# Exploring a minibinder for PqqD, one replacement at a time

The target is the bacterial pyrroloquinoline quinone biosynthesis peptide chaperone PqqD.

Target sequence: MIPPDAKPALAPKARLRFDRTSGGYMLLYPERGLALNATAASILKLCDGELTVDGMVEKLRGEYLDRSAEELRRDVLEFLEEMARRGLVQVPG

Starting binder sequence: MEEYLAKLGAKLFYVVRHKKTGTLYFWVKIKDGEYLLLIDRGKGNVIEFEFIKNEEDLKEKFRKLVENNKEDIEVLKN

This is the structural model for those sequences.
């Protein structure tokens, strides 16, 4: 479980790249990758180790006006927990 | 998934579904010439992919997945 004051960062092995072939972002790591939807890409762009989860949610609220803060927080946390489980996001504590 | 495959210009070799989870596996060659295993777990945020060296390795990976998981999978395209 990731606390709201954690500052997520991409793992050193992972890089976020725009892919011209698909027209979307990918998270690349050795031999593999994830093709990302717009929401996932927006979340990972904010994983710079400087923003708290709360800070990330506040920035995303400006882009996702059709979602409540609670819905957005839940979606962000679920995604970040999955990325942390995969070793693709670090949450130093 | 169909839209993503179209964007990649994908030639589809095999499709497999895991019966219990609904996960879909696609073995493809994309228009860039690369071979990929694409994995769609039904969660709309990501599609996983793994680079495959060549067509021979692609066929071998498919064969192993089917043999190791016979009772848990359904082959949708071969």
């Amino acid at each position: 479980m990731i606390p709201p004051d954690a500052k997520p960062a991409l793992a050193p092995k992972a890089r976020l790249r725009f892919d011209r072939t698909s027209g979307g972002y990918m998270l690349l790591y050795p031999e593999r990758g994830l093709a990302l939807n717009a929401t996932a890409a927006s979340i990972l762009k904010l994983c710079d180790g400087e923003l708290t989860v709360d800070g990330m949610v506040e920035k995303l609220r400006g882009e996702y006006l059709d979602r409540s803060a609670e819905e957005l927080r839940r979606d962000v946390l679920e995604f970040l927990e999955e990325m942390a489980r995969r070793g693709l996001v670090q949450v130093p504590g | 998934m169909e839209e993503y495959l179209a964007k990649l210009g994908a030639k589809l070799f095999y499709v497999v579904r895991h019966k219990k989870t609904g996960t879909l596996y696609f073995w493809v060659k994309i228009k860039d010439g690369e071979y990929l295993l694409l994995i769609d777990r039904g969660k709309g945020n990501v599609i996983e992919f793994e680079f495959i060296k060549n067509e021979e390795d692609l066929k071998e990976k498919f064969r192993k997945l089917v043999e190791n998981n016979k009772e848990d999978i359904e082959v949708l395209k071969n």

All structures and binding effects here are computed rather than measured, and it would take experiments to confirm them.

## 1. F49D

Would F49D be expected to raise or lower binding relative to the starting design? Lower it, most likely, and by a lot. On the binder's fourth strand, F49 rests against target residues M26, L28, G33 and L34, and its backbone hydrogen-bonds to that of G33. With aspartate, no reliable complex emerges, probably because a small, charged group suits this greasy patch poorly.

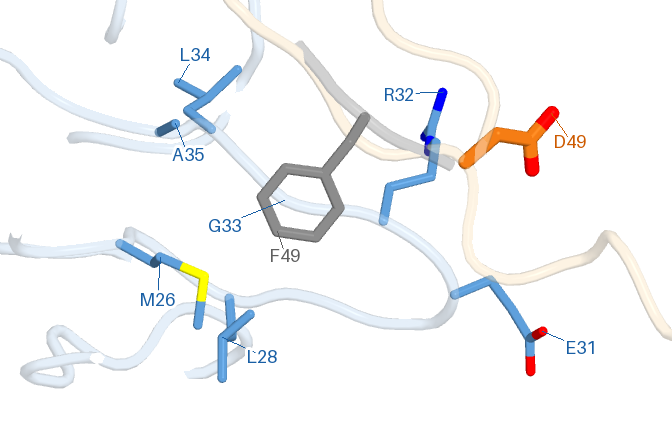
F49D overlaid on the earlier pose, with the old side chain gray, the new one orange and target residues, including M26, L28 and L34, blue. Only one of the repeated predictions is pictured each time, with dashes for its possible hydrogen bonds; only those that persist from model to model count as bonds in the text.

## 2. F49W

Does F49W weaken predicted binding? Yes, severely. Tryptophan keeps the binder aromatic where it meets the target's M26 and L28, yet the candidate cannot be placed with confidence. The larger ring may not fit the space phenylalanine occupies.

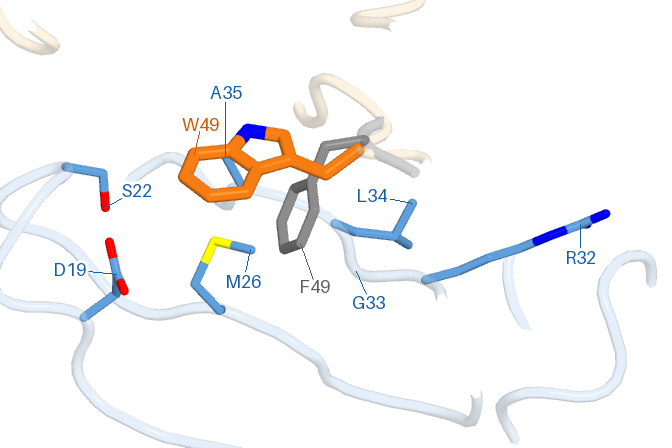
F49W beside target residues M26, G33, L34 and A35.

## 3. L8S

Is L8S positive, negative or null for predicted affinity? Negative, most likely. L8, in the binder's first helix, leans on the target's S22, while serine makes no lasting contact. Binder F49 picks up target R32 and A35, but binder Y4 loses A35, and binder K31 and D32 let go of target T21. Leucine's bulk may help keep this flank seated.

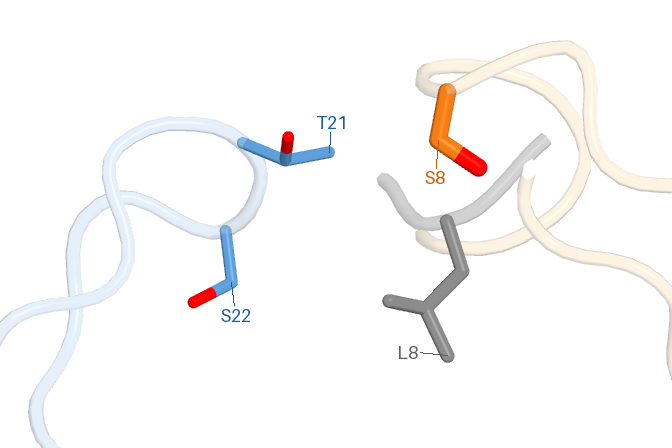
L8S with the target's T21 and S22.

## 4. E48W

Should we expect E48W to raise or lower binding? Lower it sharply, the prediction says. E48, on the binder's fourth strand, lies against target L34 and forms a salt bridge with target R86. Tryptophan leaves the binding arrangement uncertain, plausibly because it removes that charge pairing while adding bulk.

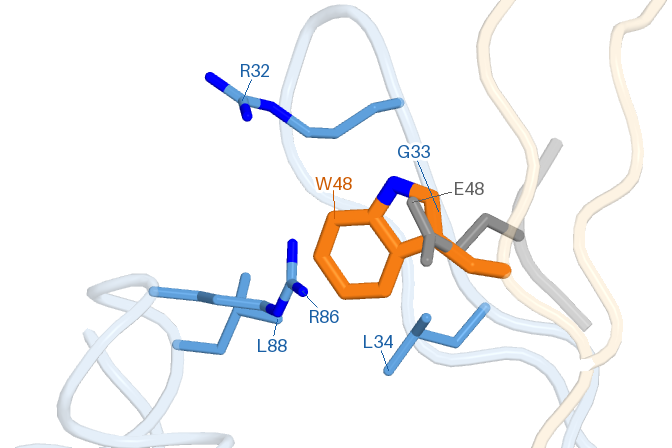
E48W near target residues L34, R86 and L88.

## 5. N68E

Does N68E weaken binding? No, it is predicted to strengthen it, and this candidate becomes the best design so far. Position 68 is in the binder's second helix, where neither side chain keeps in touch with the target, so the contacts do not explain the gain.

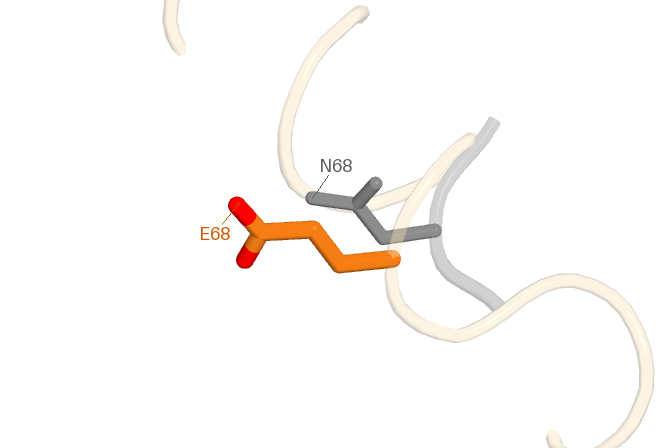
N68E, with no target residue near enough to show.

## 6. E48R

How does E48R rate for computed affinity: positive, negative or null? Strongly negative, most likely. The binder glutamate that pairs with target R86 becomes positively charged, and no dependable complex results. Repulsion could contribute, though the similar result with tryptophan suggests that losing the salt bridge, or adding size, is the shared problem.

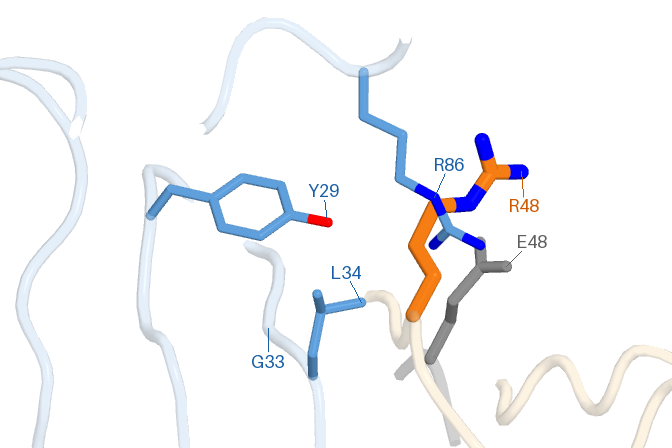
E48R overlaid on the earlier pose, with target residues Y29, L34 and R86.

## 7. F49W with N68E in place

Against the best design so far, would F49W be expected to raise or lower binding? Lower it greatly, most likely. Binder F49 now touches target R32 as well as M26, L28, G33 and L34, and tryptophan again gives no convincing fit. N68E apparently does nothing to accommodate the larger ring.

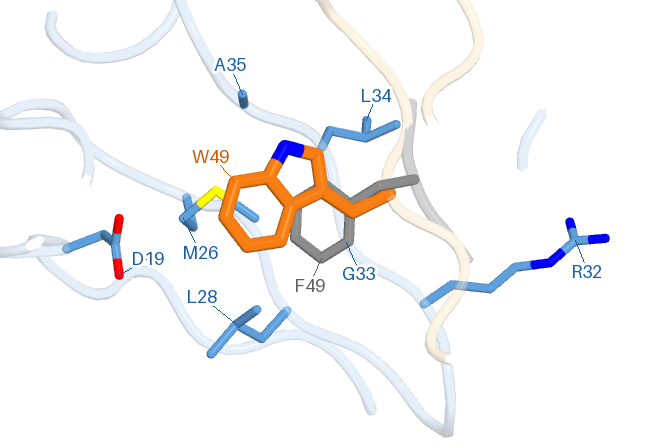
F49W among target residues M26, L28, R32 and L34.

## 8. K43D

Does K43D weaken binding? No, modelled binding improves, and the replacement is carried forward with N68E. In this binder loop, lysine has no stable target contact, whereas aspartate just grazes target R86. Binder N45 also stops nestling against target N37. Trading a positive charge for a negative one near an arginine may help, even without a salt bridge.

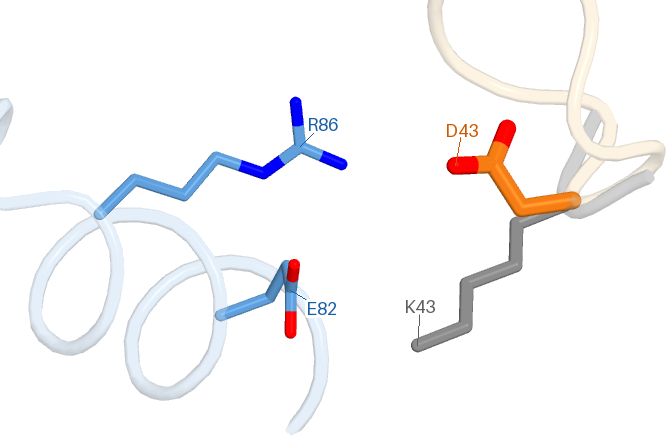
K43D with the target's E82 and R86.

## 9. K7S

Is K7S positive, negative or null for affinity? The prediction is negative, so lysine stays. Both side chains reach target S22 from the binder's first helix, leaving the drop without a clear explanation in the contacts. Lysine's length, charge or greater tendency to form a helix might matter.

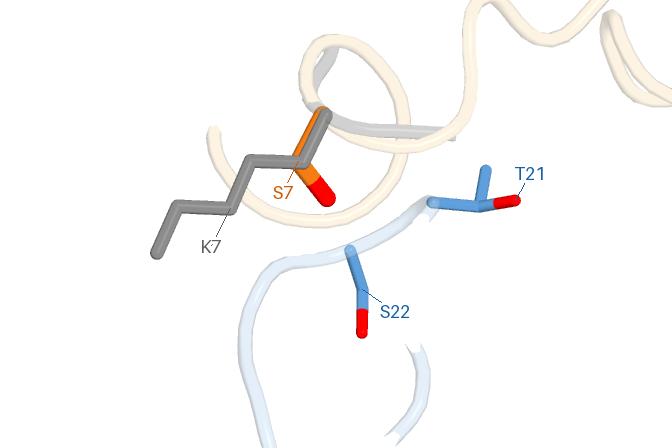
K7S beside target residues T21 and S22.

## 10. I30T

Would I30T raise or lower predicted binding? Neither; it would likely stay about the same. This position on the binder's second strand has no persistent target contact with either residue. Binder L8 slips off target S22 at no evident cost, and the replacement is not kept.

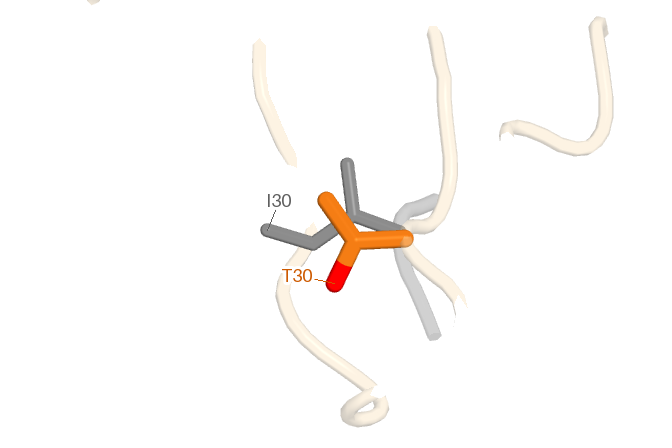
I30T, with no target residue within drawing distance.

## 11. D32T

Does D32T weaken binding? No, it is expected to strengthen it, and it joins N68E and K43D in the best design so far. By now the binder's loop residue D32 only brushes target T21, and threonine does the same. A neutral side chain may sit more comfortably here, but the contacts offer no clear reason.

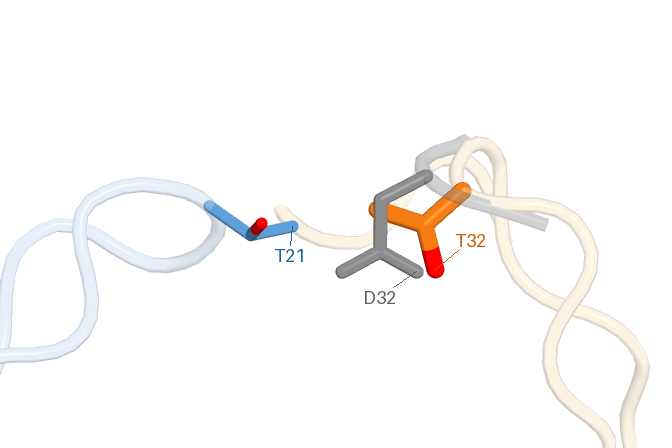
D32T next to the target's T21.

## 12. N45Y

Does N45Y count as positive, negative or null for predicted affinity? Null, most likely. In the binder loop before the fourth strand, tyrosine gives up asparagine's side-chain hydrogen bond to target N37 but reaches target T39 and A40. The backbone bond to N37 and the contact with target F79 survive. New packing may offset the lost bond, and the binder keeps N45.

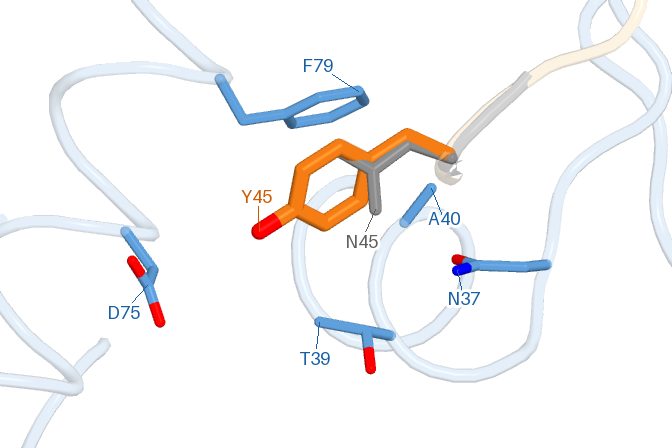
N45Y with target residues N37, T39, A40 and F79.

## 13. Y4L

Would Y4L be expected to raise or lower binding? Neither, in all likelihood. From the binder's first helix, Y4 touches target S22 and A35. Leucine retains only A35, while binder T32 settles against target T21. An aromatic ring seems dispensable here, but with nothing gained, Y4 remains.

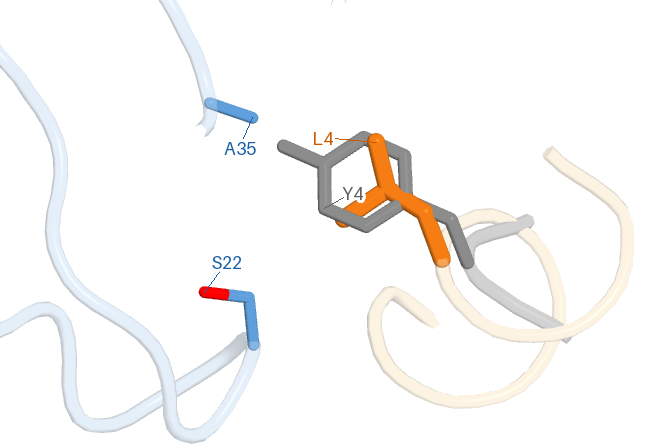
Y4L alongside the target's S22 and A35.

## 14. F49Y

Does F49Y weaken binding? Yes, the predicted loss is large. Tyrosine keeps target M26 and G33, including the backbone hydrogen bond, and gains A35, but it loses L28, R32 and L34. The target's R32 also shifts from binder E50 to binder F51. The only chemical addition is a hydroxyl, which suggests that this patch has little tolerance for extra length or polarity.

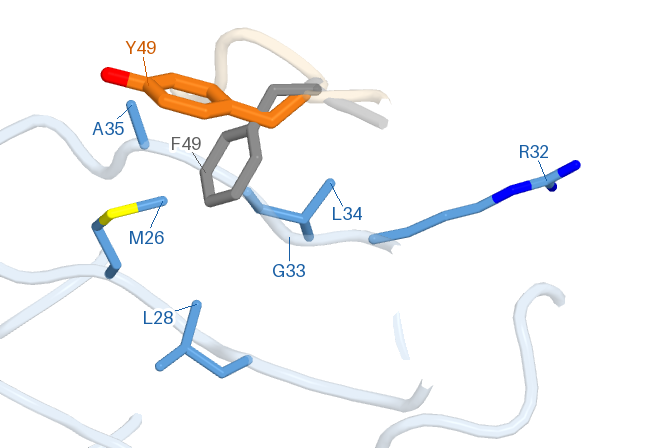
F49Y with target residues M26, L28, R32, G33, L34 and A35.

## 15. F51Y

Is F51Y positive, negative or null for modelled affinity? Probably null, and it is not adopted. Further along the binder's fourth strand, either ring lies against target E31 with the backbone hydrogen bond intact. Binder T32 also makes firmer contact with target T21. Unlike position 49, this site appears to have room for a hydroxyl.

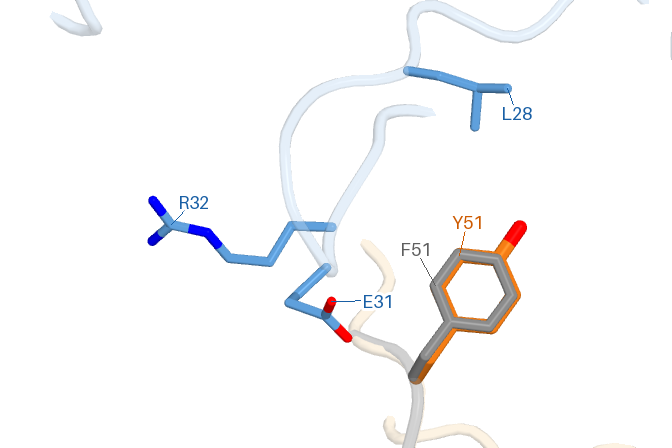
F51Y near the target's L28, E31 and R32.

## 16. F49E

Should F49E raise or lower binding relative to the best design so far? It is predicted to lower it steeply. Without the binder's ring against target M26, L28 and L34, no trustworthy placement is found. Glutamate is longer than aspartate but presumably has the same difficulty: burying a charge against nonpolar side chains is costly.

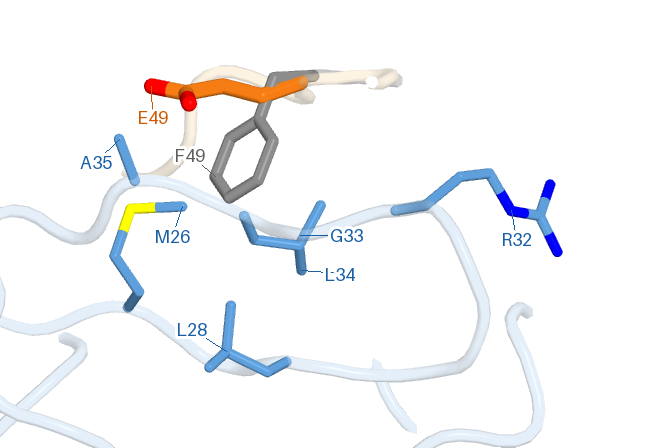
F49E amid target residues M26, L28, G33 and L34.

## 17. V46N

Does V46N weaken computed binding? Yes, by a wide margin. Valine, on the binder's fourth strand, sits against target L34 and F79. Asparagine instead touches target L36 and hydrogen-bonds to the backbone of target N37. Meanwhile, binder G44 and N45 lose their backbone bonds to N37, and N45 leaves F79. A polar group in this hydrophobic spot seems to unsettle the neighbouring loop.

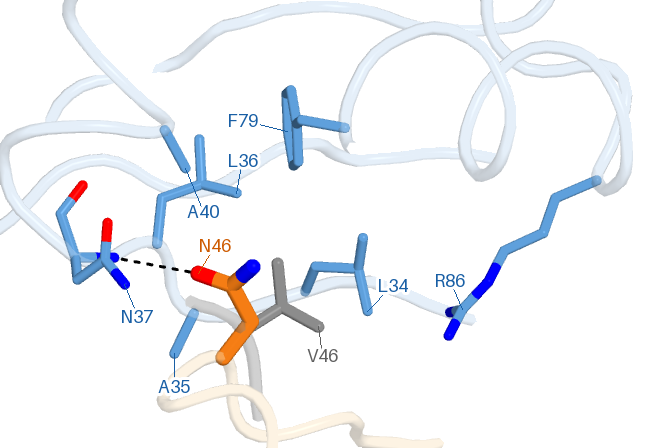
V46N with target residues L34, L36, N37 and F79.

## 18. Y35H

How does Y35H rate for predicted affinity: positive, negative or null? Null, most likely, so tyrosine stays. On the binder's third strand, neither residue engages the target consistently, which fits the lack of an effect.

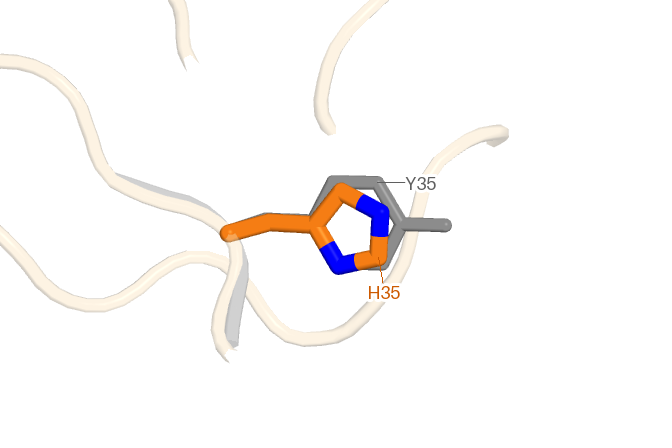
Y35H, with no target residue close enough to appear.

## 19. G44P

Would G44P be expected to raise or lower binding? Raise it, most likely, and the replacement is kept. Proline preserves this binder loop's backbone hydrogen bond to target N37. Elsewhere, binder T32, N45 and F51 gain packing against target T21, N37 and L28, respectively. Proline is much less flexible than glycine, so it may hold the loop in a shape suited to the target.

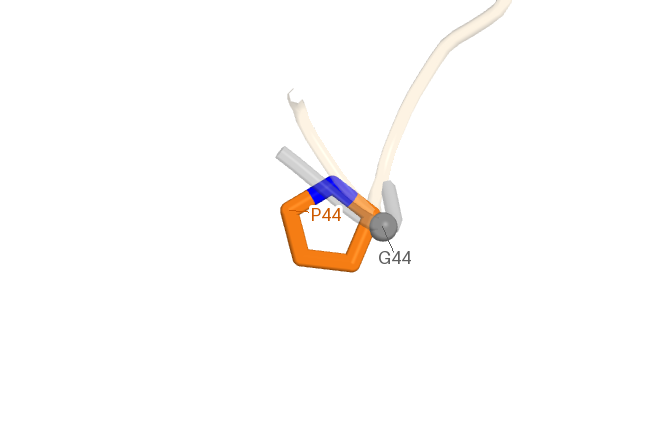
A close-up of G44P, with no target residues drawn.

## The resulting design

The best design overall carries D32T + K43D + G44P + N68E. It is predicted to bind far better than the start, and its interface is modelled with confidence.

Final binder sequence: MEEYLAKLGAKLFYVVRHKKTGTLYFWVKIKTGEYLLLIDRGDPNVIEFEFIKNEEDLKEKFRKLVEENKEDIEVLKN

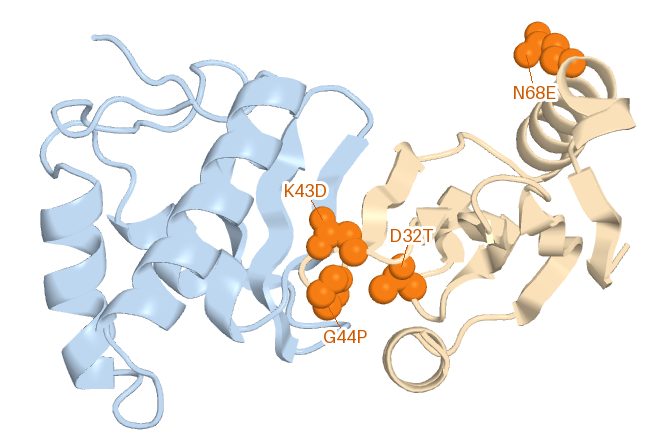
The whole complex, with the target pale blue, the binder pale orange and the side chains from D32T + K43D + G44P + N68E as orange spheres.

## What PqqD wants from a binder

The predictions favor a binder strand running along the target's own, with the backbones of binder N45, I47, F49 and F51 hydrogen-bonded to target N37, A35, G33 and E31, respectively. The most sensitive side chains tested lie on this stretch. Position 49 prefers phenylalanine against target M26, L28 and L34, position 48 a glutamate paired with target R86, and position 46 a compact hydrophobic residue, valine, beside L34.

Around that core, they favor keeping binder K7 and L8 against target S22, with threonine at binder position 32, proline at 44 and aspartate at 43, although that aspartate ends up near the like charge of target E82. Glutamate at 68 is also favored, for reasons the contacts leave open. Binder positions 4, 30, 35, 45 and 51 tolerate the replacements tried without benefiting.

The predictions argue against an acid or a larger ring at binder position 49, tryptophan or arginine at 48, polar asparagine at 46, and shortening 7 or 8 to serine.